The surface that the antibody Fv covered on the regulatory protein RecX, from a Lachnospiraceae bacterium, was formed mainly by two helical stretches and the loops that followed them. It presented aromatic and aliphatic side chains alongside several charged ones. All structures and outcomes described here were computed by a predictive model rather than measured, and real binding may differ.

The target sequence was: MEELTRAKKRALYLLTDQDRTEKQLREKLEKTGYSGQVIEETIEYVRSFGYIDDLRYSVRYIEYYRSKKSAKRLRYDLLKKGVPADVIDSAFEEAGEWDERDQIRTLAEKKLSGKDMSDPKTYGKVANFLAGRGYRGDDIASVMREIFS

The starting Fv was: VH: DVQLQESGPSLVKPSQTLSLTCSVTGDSVTKYPLSWIRKFPGNRLEYMGYVFPSGSTMYNPSLKSRISITRDTSKNQYYLDLNSVTTEDTATYYCANGPFEYWGQGTLVTVSA VL: DIVLTQSPATLSVTPGNSVSLSCRASQSVLIFLHWYQQKSHESPRLLIKYSSERVSGIPSRFRGRGRGTRFRLSINSVETEDFGMYFCQQNFDEPLTFGGGTKLEIK

Backbone model:
């Protein structure tokens, strides 16, 4: 009883300045040394009263980082944070569609700054850089065609 | 959306058990605990307790010997029983979801001889 | 139990003016303090959660602030639909408790 009360207050303390996924909060409580039963009761409490919400976390994460990261990278990040795949799908649906080509153009133009556009290797190096960031090949090709035209 | 509706008697005699039902509809029906809150004459709100979908409960210690909150998840209904009522239990009774974003309309229960 | 003391008990204001409502907790509730509006014959309506986070659909004229033991709800340019009761509520420590309320009424 007192251990559970302390765990609930500790969980709320951990959420005061930082939003967290369920997995992230569980890991913090495990490191503190609470028993598994107490941890699961605490997680049920904070999830059920809405102190944590993996969907809300994911939507906020997508909205914040979509100007800097591809949709593929965002999905990977959320999976690593412990968000279930179906929740991630719902988060993308809620965040709505956006055109990644604007982001690709910004990154491409920045990477091309000061480069020799007539060098046959320049296109490939920038395209590979964008592909490494997780952007779709069709979108990369579309943007690079516009830039090099 | 979640919708909640309280139902039950509006008049209960002293020493009887007050029994209320909260009917819940919506996509989040089994996601959140169901809470009971009452508002006394004079605008004082009292948190009575909650039940999780799992059946686990918490009751306000001021009521713990008299209160029972249960549920029937197959019917999406939640129940409040308050035993041995007195006129001091006269209040408007509300059910609400755990995050308190959705409340029922409330039902006035008068305890009178 | 954590006691929440709201002040003033009644606040009279002319529409268009701004007001600030106070809630003080008997011990720290961190940011886990929430604000509700209740108009006559209606259910409570959650306005602000976690001290400062406005619920979707709540007008931007409502703003909350504070942490620990001292919290305020501000209403900029009060509108006629804003009159009614305002309650603070904590869910940091069980049992969950409400403040005694502030009645916002027309001057």
């Amino acid at each position: 009883m007192e251990e559970l009360t302390r765990a609930k207050k500790r969980a709320l303390y951990l959420l005061t300045d930082q939003d967290r996924t369920e997995k992230q909060l569980r890991e913090k409580l495990e490191k503190t040394g609470y028993s598994g039963q107490v941890i699961e009761e605490t997680i049920e409490y904070v999830r059920s009263f809405g102190y944590i919400d993996d969907l809300r976390y994911s939507v906020r994460y997508i909205e914040y980082y979509r100007s800097k990261k591809s949709a593929k990278r965002l999905r990977y990040d959320l999976l690593k944070k412990g968000v279930p795949a179906d929740v991630i799908d719902s988060a993308f649906e809620e965040a709505g569609e956006w055109d990644e080509r604007d982001q690709i153009r910004t990154l491409a133009e920045k990477k091309l700054s000061g480069k020799d556009m007539s060098d046959p290797k320049t296109y490939g190096k920038v395209a590979n850089f964008l592909a490494g960031r997780g952007y779709r090949g069709d979108d990369i090709a579309s943007v690079m065609r516009e830039i090099f035209s | 959306d979640v919708q909640l509706q309280e139902s039950g008697p509006s008049l209960v005699k002293p020493s009887q058990t007050l029994s209320l039902t909260c009917s819940v509809t919506g996509d989040s029906v089994t996601k959140y605990p169901l809470s009971w809150i009452r508002k006394f004459p004079g605008n004082r709100l009292e948190y009575m307790g909650y039940v999780f979908p799992s059946g686990s409960t918490m009751y306000n210690p001021s009521l713990k010997s008299r209160i029972s909150i249960t549920r029937d998840t197959s019917k999406n209904q939640y129940y409040l029983d308050l035993n041995s009522v007195t006129t001091e239990d006269t209040a408007t009774y509300y059910c609400a979801n755990g995050p308190f974003e959705y409340w029922g309309q409330g039902t006035l229960v008068t305890v009178s001889a | 139990d954590i006691v929440l003391t709201q002040s003033p008990a009644t606040l009279s204001v002319t529409p268009g003016n701004s007001v600030s409502l106070s809630c003080r907790a008997s011990q720290s509730v961190l940011i886990f303090l929430h604000w509700y509006q209740q108009k006559s014959h209606e259910s409570p309506r959650l306005l602000i959660k976690y001290s400062s986070e406005r619920v979707s659909g709540i007008p931007s004229r409502f703003r909350g602030r504070g942490r620990g033991t001292r919290f305020r709800l501000s209403i900029n340019s009060v509108e006629t639909e804003d009159f009614g009761m305002y309650f603070c509520q904590q869910n940091f420590d069980e049992p969950l408790t409400f403040g005694g309320g502030t009645k916002l009424e027309i001057k």

Residues were numbered sequentially along each chain, not by an antibody scheme. Binder residues are marked VH or VL, and unmarked residues belong to RecX. Each trial was built on and compared with the reference, the best design up to that point, which was initially the starting Fv.

The first trial combined VL p.Phe32Trp, VL p.Phe92Ile and VL p.Glu94Met, and predicted binding was essentially unchanged. In CDR-L1, the tryptophan kept the contacts with Leu12 and Tyr51, reached Leu15 and hydrogen-bonded to the Leu12 backbone. In CDR-L3, the isoleucine held Leu12 but lost Lys9, and the methionine gave up a salt bridge to Lys8. Gains and losses may have cancelled.

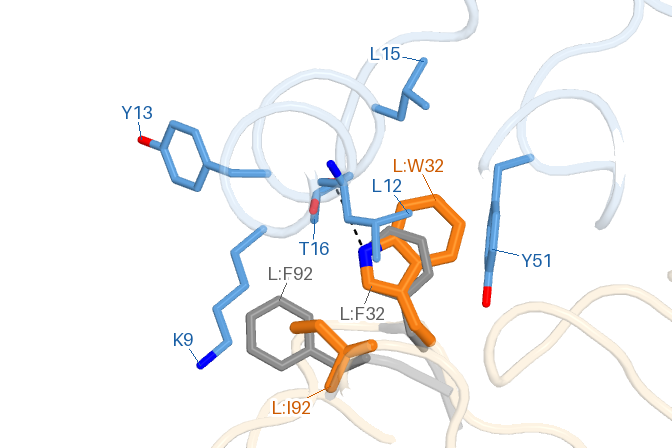
VL p.Phe32Trp and VL p.Phe92Ile near Lys9, Leu12, Leu15 and Tyr51, with old side chains gray, new ones orange and target residues blue. Dashes in these pictures mark polar contacts in a single prediction; the discussion ignores those that don't recur across predictions.

With VH p.Phe52Leu, VH p.Met58Asp and VL p.Phe32Tyr, predicted binding was improved. In CDR-H2, VH Phe52 had lain against Glu44, Tyr45, Ser48 and Phe49, whereas the leucine met only Glu44. VH Asp58 paired with Lys8, where the methionine had made no lasting contact. VL Tyr32 retained the ring's packing and added hydrogen bonds to Thr16 and the Leu12 backbone, although elsewhere VL Glu53 lost its salt bridge to Arg60. No single replacement could be credited, and all three entered the reference.

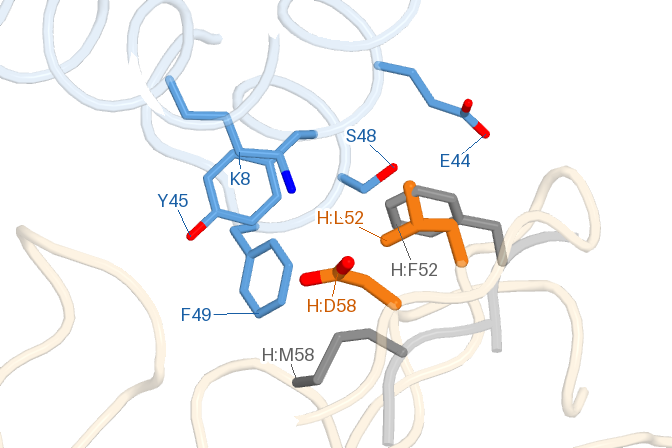
VH p.Phe52Leu and VH p.Met58Asp with Lys8, Glu44, Tyr45, Ser48 and Phe49.

VH p.Ser54Gly, in CDR-H2, left predicted binding about the same. The side-chain hydrogen bond to Glu44 disappeared while the backbone one persisted, which suggested that the hydroxyl was dispensable. The reference kept its serine.

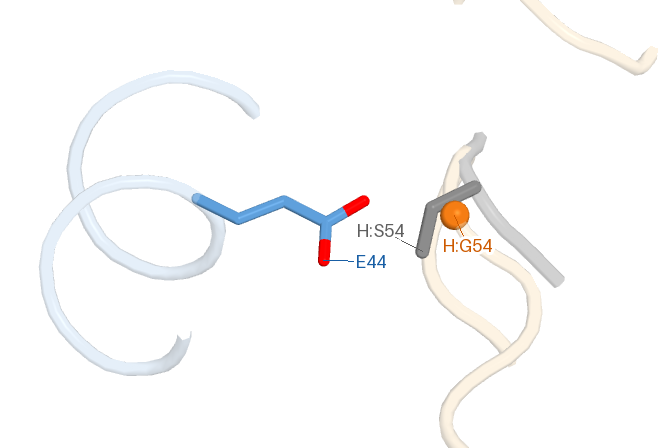
VH p.Ser54Gly beside Glu44.

Predicted binding was also unchanged by VH p.Ser56Val, VL p.Tyr50Met and VL p.Phe92Leu together. VH position 56 only grazed Glu44 with either residue. The methionine in CDR-L2 took over the packing against Tyr51, and the leucine that against Lys9 and Leu12, so aliphatic side chains appeared able to stand in for these two rings. None was retained.

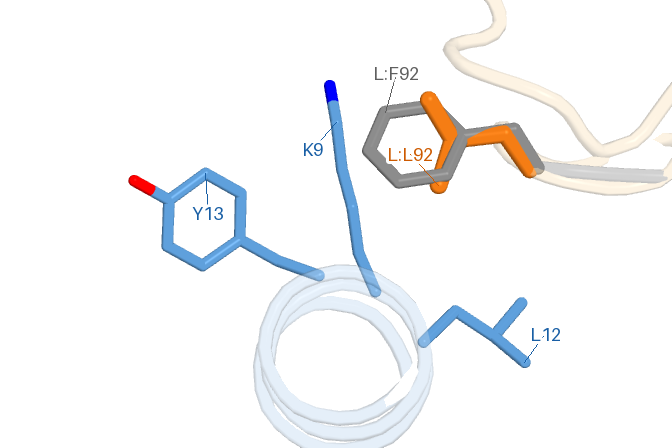
VL p.Phe92Leu with Lys9, Leu12 and Tyr13.

The next trial, VH p.Tyr50Phe in CDR-H2, made no appreciable difference to predicted binding and was not kept. The ring still rested on Tyr45 and Phe49, but Lys8 lost both its hydrogen bond to the hydroxyl and its salt bridge to VH Asp58. These polar links therefore seemed to contribute little.

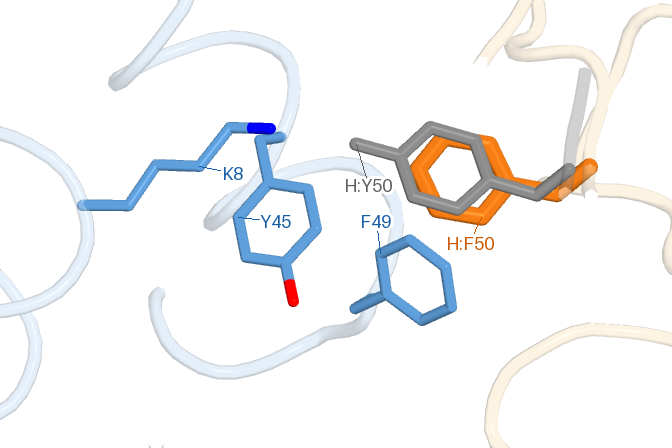
VH p.Tyr50Phe with Lys8, Tyr45 and Phe49.

When VH p.Tyr50Met, VH p.Pro99Lys and VL p.Leu30Ile were combined, predicted binding was much weaker. The methionine kept Phe49 but lost Tyr45 and Lys8, while the isoleucine added Thr16 to an existing contact with Tyr13. In CDR-H3, where the proline had only brushed Phe49, the lysine reached Gly50 and paired with Asp53. Elsewhere, VH Pro33 lost Phe49 and VH Pro53 lost Ser48. Disturbed packing around these residues may have outweighed the new polar contacts, but the cause was not isolated, and the reference stood.

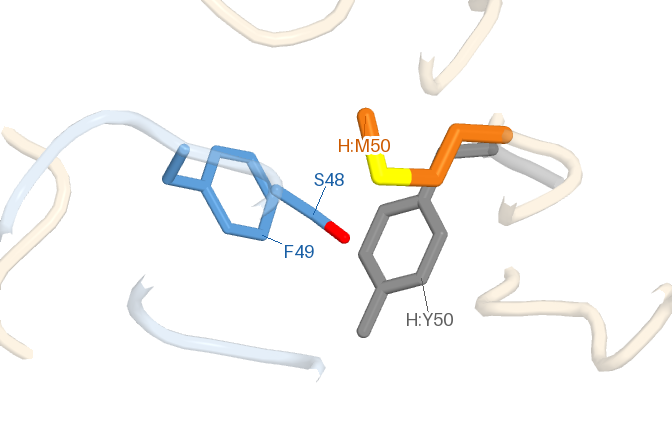
VH p.Tyr50Met near Ser48 and Phe49, with the old binder laid onto the new pose.

VH p.Tyr32Gly was then tested with two reversions, VH p.Asp58Met and VL p.Tyr32Phe, and predicted binding held level. VH position 32, in CDR-H1, had little contact in either form. The reversions removed a salt bridge to Lys8 and the hydrogen bonds to Leu12 and Thr16, but preserved the ring's packing on Leu12 and Tyr51. Those polar bonds were apparently not essential in this combination, and the reference was left as it was.

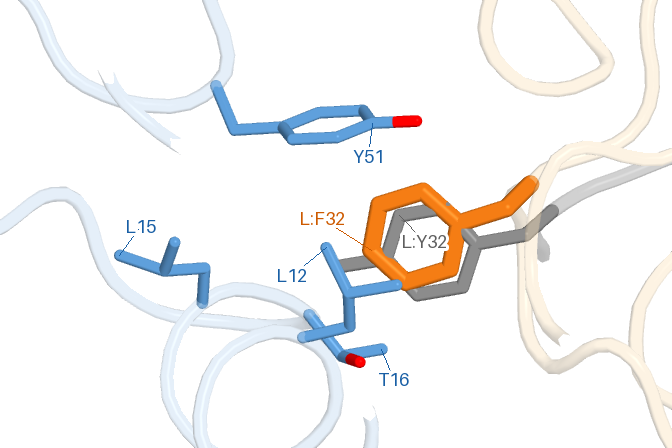
VL p.Tyr32Phe with Leu12, Leu15, Thr16 and Tyr51.

The single replacement VL p.Asn91Ile made predicted binding stronger. In the reference, this CDR-L3 asparagine had offered Tyr51 only a hydrogen bond, whereas the isoleucine packed against it and bonded to it through the backbone. VL Tyr50 regained a hydrogen bond to the Gly50 backbone, VL Glu53 again paired with Arg60, and VH Pro99 settled onto Phe49, although VH Asp58 lost Lys8. A branched nonpolar side chain probably suited the Tyr51 ring better than an amide did, and it was carried forward.

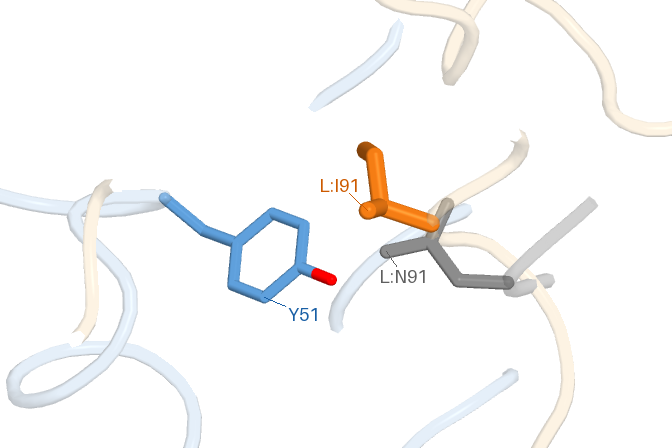
VL p.Asn91Ile beside Tyr51.

Against this new reference, VH p.Pro99Leu left predicted binding unchanged. Leucine contacted Phe49 as proline had, and the VH Asp58 salt bridge returned, but VH Phe100 lost Phe49 and the CDR-L2 links to Gly50 and Arg60 lapsed. The larger side chain seemed only to redistribute contacts, and proline stayed.

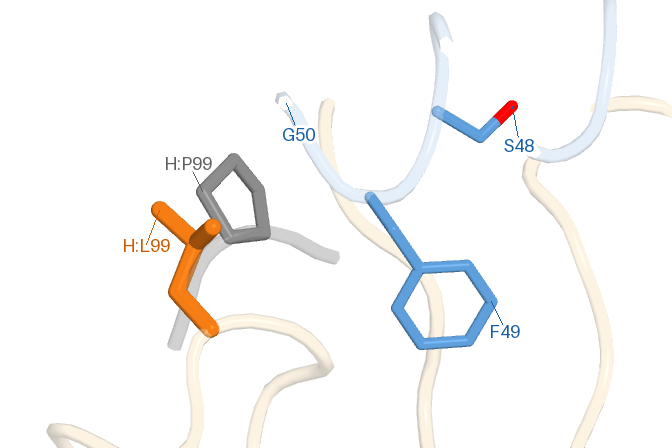
VH p.Pro99Leu with Ser48, Phe49 and Gly50.

A trial of VH p.Leu52Phe, VH p.Phe100Met and VL p.Leu96Asp likewise gave similar predicted binding and was not adopted. The restored phenylalanine touched Phe49 as well as Glu44, while the methionine in CDR-H3 lost Phe49, so one contact may have compensated for the other. The aspartate gave up only a marginal contact with Tyr45, and VH Ser54 lost its hydrogen bonds to Glu44.

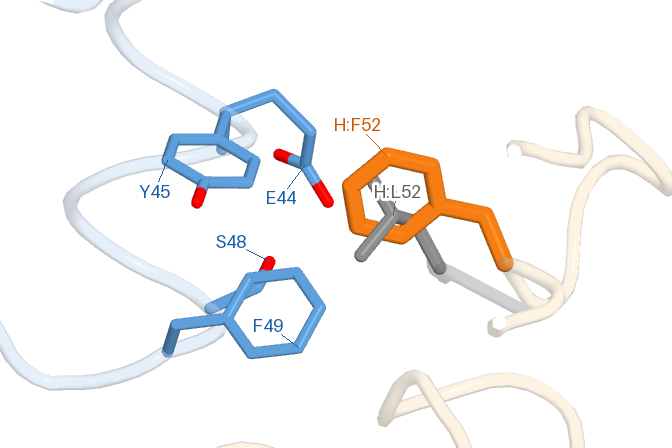
VH p.Leu52Phe with Glu44, Tyr45, Ser48 and Phe49.

After VH p.Tyr50Pro, predicted binding was about the same. Proline maintained the contact with Phe49 but not those with Lys8 and Tyr45. The tyrosine stayed in the reference, but its ring appeared unnecessary, which made its removal alone a less likely cause of the earlier large loss.

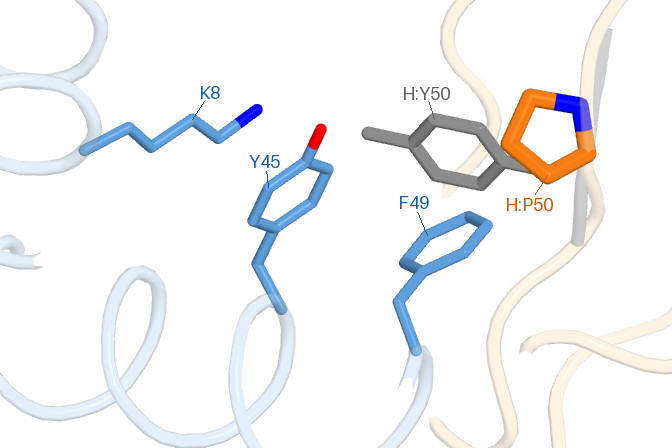
VH p.Tyr50Pro with Lys8, Tyr45 and Phe49.

Together, VH p.Pro33Arg, VL p.Ile31Leu and VL p.Phe92Leu reduced predicted binding. The arginine in CDR-H1 added Phe49 to the proline's contact with Ser48, VL Leu31 still lay against Thr16, and VL Leu92 kept Leu12 but lost Lys9. These contacts did not clearly explain the result. Because VL Leu92 had been tolerated in another combination, a long, charged side chain beside Phe49 was one possible cause. The set was discarded.

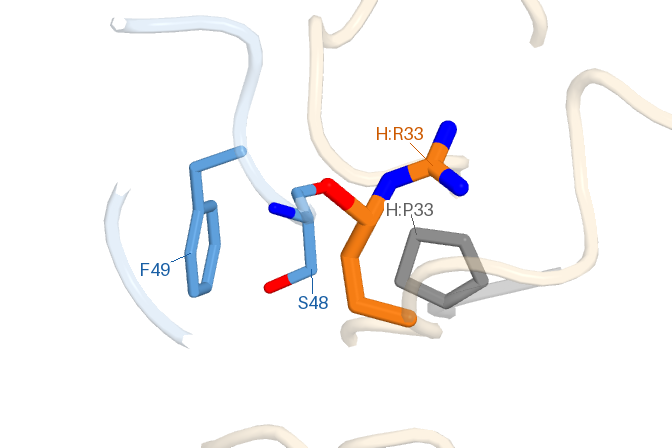
VH p.Pro33Arg with Ser48 and Phe49.

The combination of VH p.Phe100Tyr, VL p.Tyr32Leu and VL p.Phe92Asp greatly reduced predicted binding and was also discarded. VH Tyr100 still met Phe49. VL Leu32 touched Leu12 and Thr16 but lost the hydrogen bonds to them and the packing on Tyr51, and VL Asp92 exchanged packing on Lys9 and Leu12 for a salt bridge to Lys9. The framework residue VL Arg67 also parted from Asp17. Loss of nonpolar cover over Leu12 and Tyr51 was a plausible explanation, although the replacements were not separated.

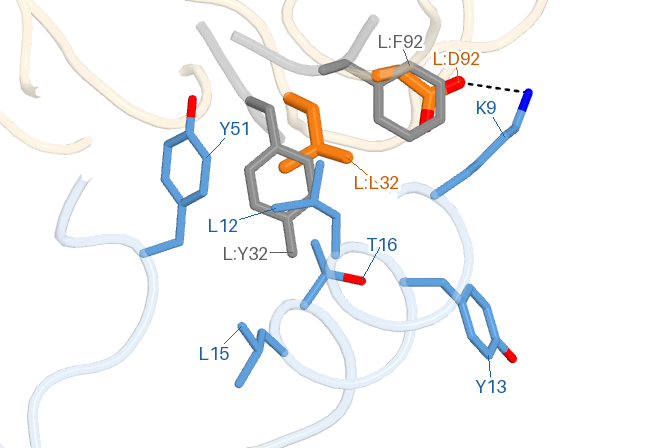
VL p.Tyr32Leu and VL p.Phe92Asp with Lys9, Leu12, Thr16 and Tyr51.

With VH p.Pro33Ala alone, predicted binding was improved. Proline had packed only on Ser48, whereas alanine packed on both Ser48 and Phe49 and formed a backbone-to-backbone hydrogen bond with Ser48. Unlike proline, alanine has an amide hydrogen to donate, and this, together with its small size, probably allowed a closer fit against the end of the helix.

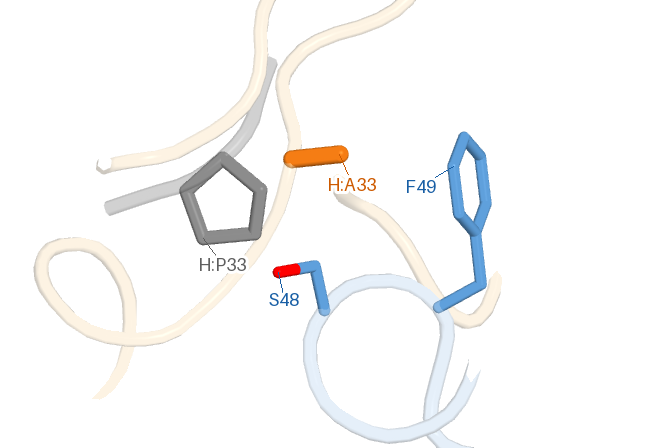
VH p.Pro33Ala with Ser48 and Phe49.

This design was the best overall. It differed from the start by VH p.Pro33Ala, VH p.Phe52Leu, VH p.Met58Asp, VL p.Phe32Tyr and VL p.Asn91Ile. Its predicted binding was much stronger than that of the starting Fv, and its interface was modelled with confidence.

The final sequence was: VH: DVQLQESGPSLVKPSQTLSLTCSVTGDSVTKYALSWIRKFPGNRLEYMGYVLPSGSTDYNPSLKSRISITRDTSKNQYYLDLNSVTTEDTATYYCANGPFEYWGQGTLVTVSA VL: DIVLTQSPATLSVTPGNSVSLSCRASQSVLIYLHWYQQKSHESPRLLIKYSSERVSGIPSRFRGRGRGTRFRLSINSVETEDFGMYFCQQIFDEPLTFGGGTKLEIK

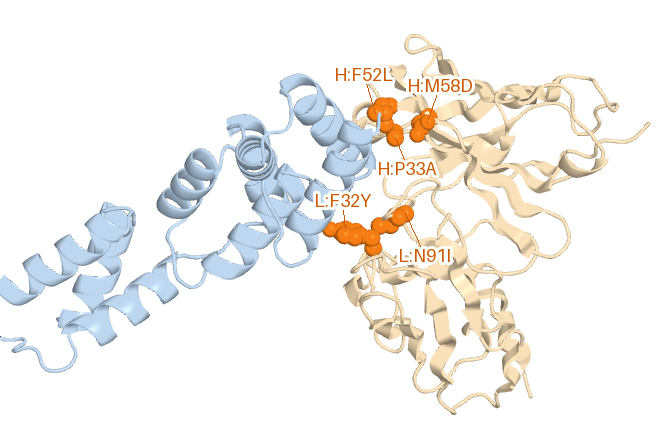
The final complex, with RecX pale blue, the Fv pale orange and side chains that differ from the start as orange spheres.

Taken together, the predictions favored close, largely nonpolar cover of Phe49, Tyr51 and Leu12, supported by backbone hydrogen bonds. The clearest preferences were for a small residue with a free backbone amide at VH 33, against Ser48 and Phe49, and a branched hydrophobic residue at VL 91, against Tyr51. Combined replacements pointed less firmly to an aromatic ring at VL 32 and a hydrophobic side chain at VL 92, both over Leu12. Around Phe49, VH positions 50, 52, 99 and 100 each tolerated more than one largely nonpolar residue, while individual side-chain bonds to Lys8 and Glu44 appeared expendable. The designs that fared worse all placed a charge at VH 33, VH 99 or VL 92, always alongside other replacements. The predictions thus favored keeping charges out of these positions, even where a new salt bridge could form.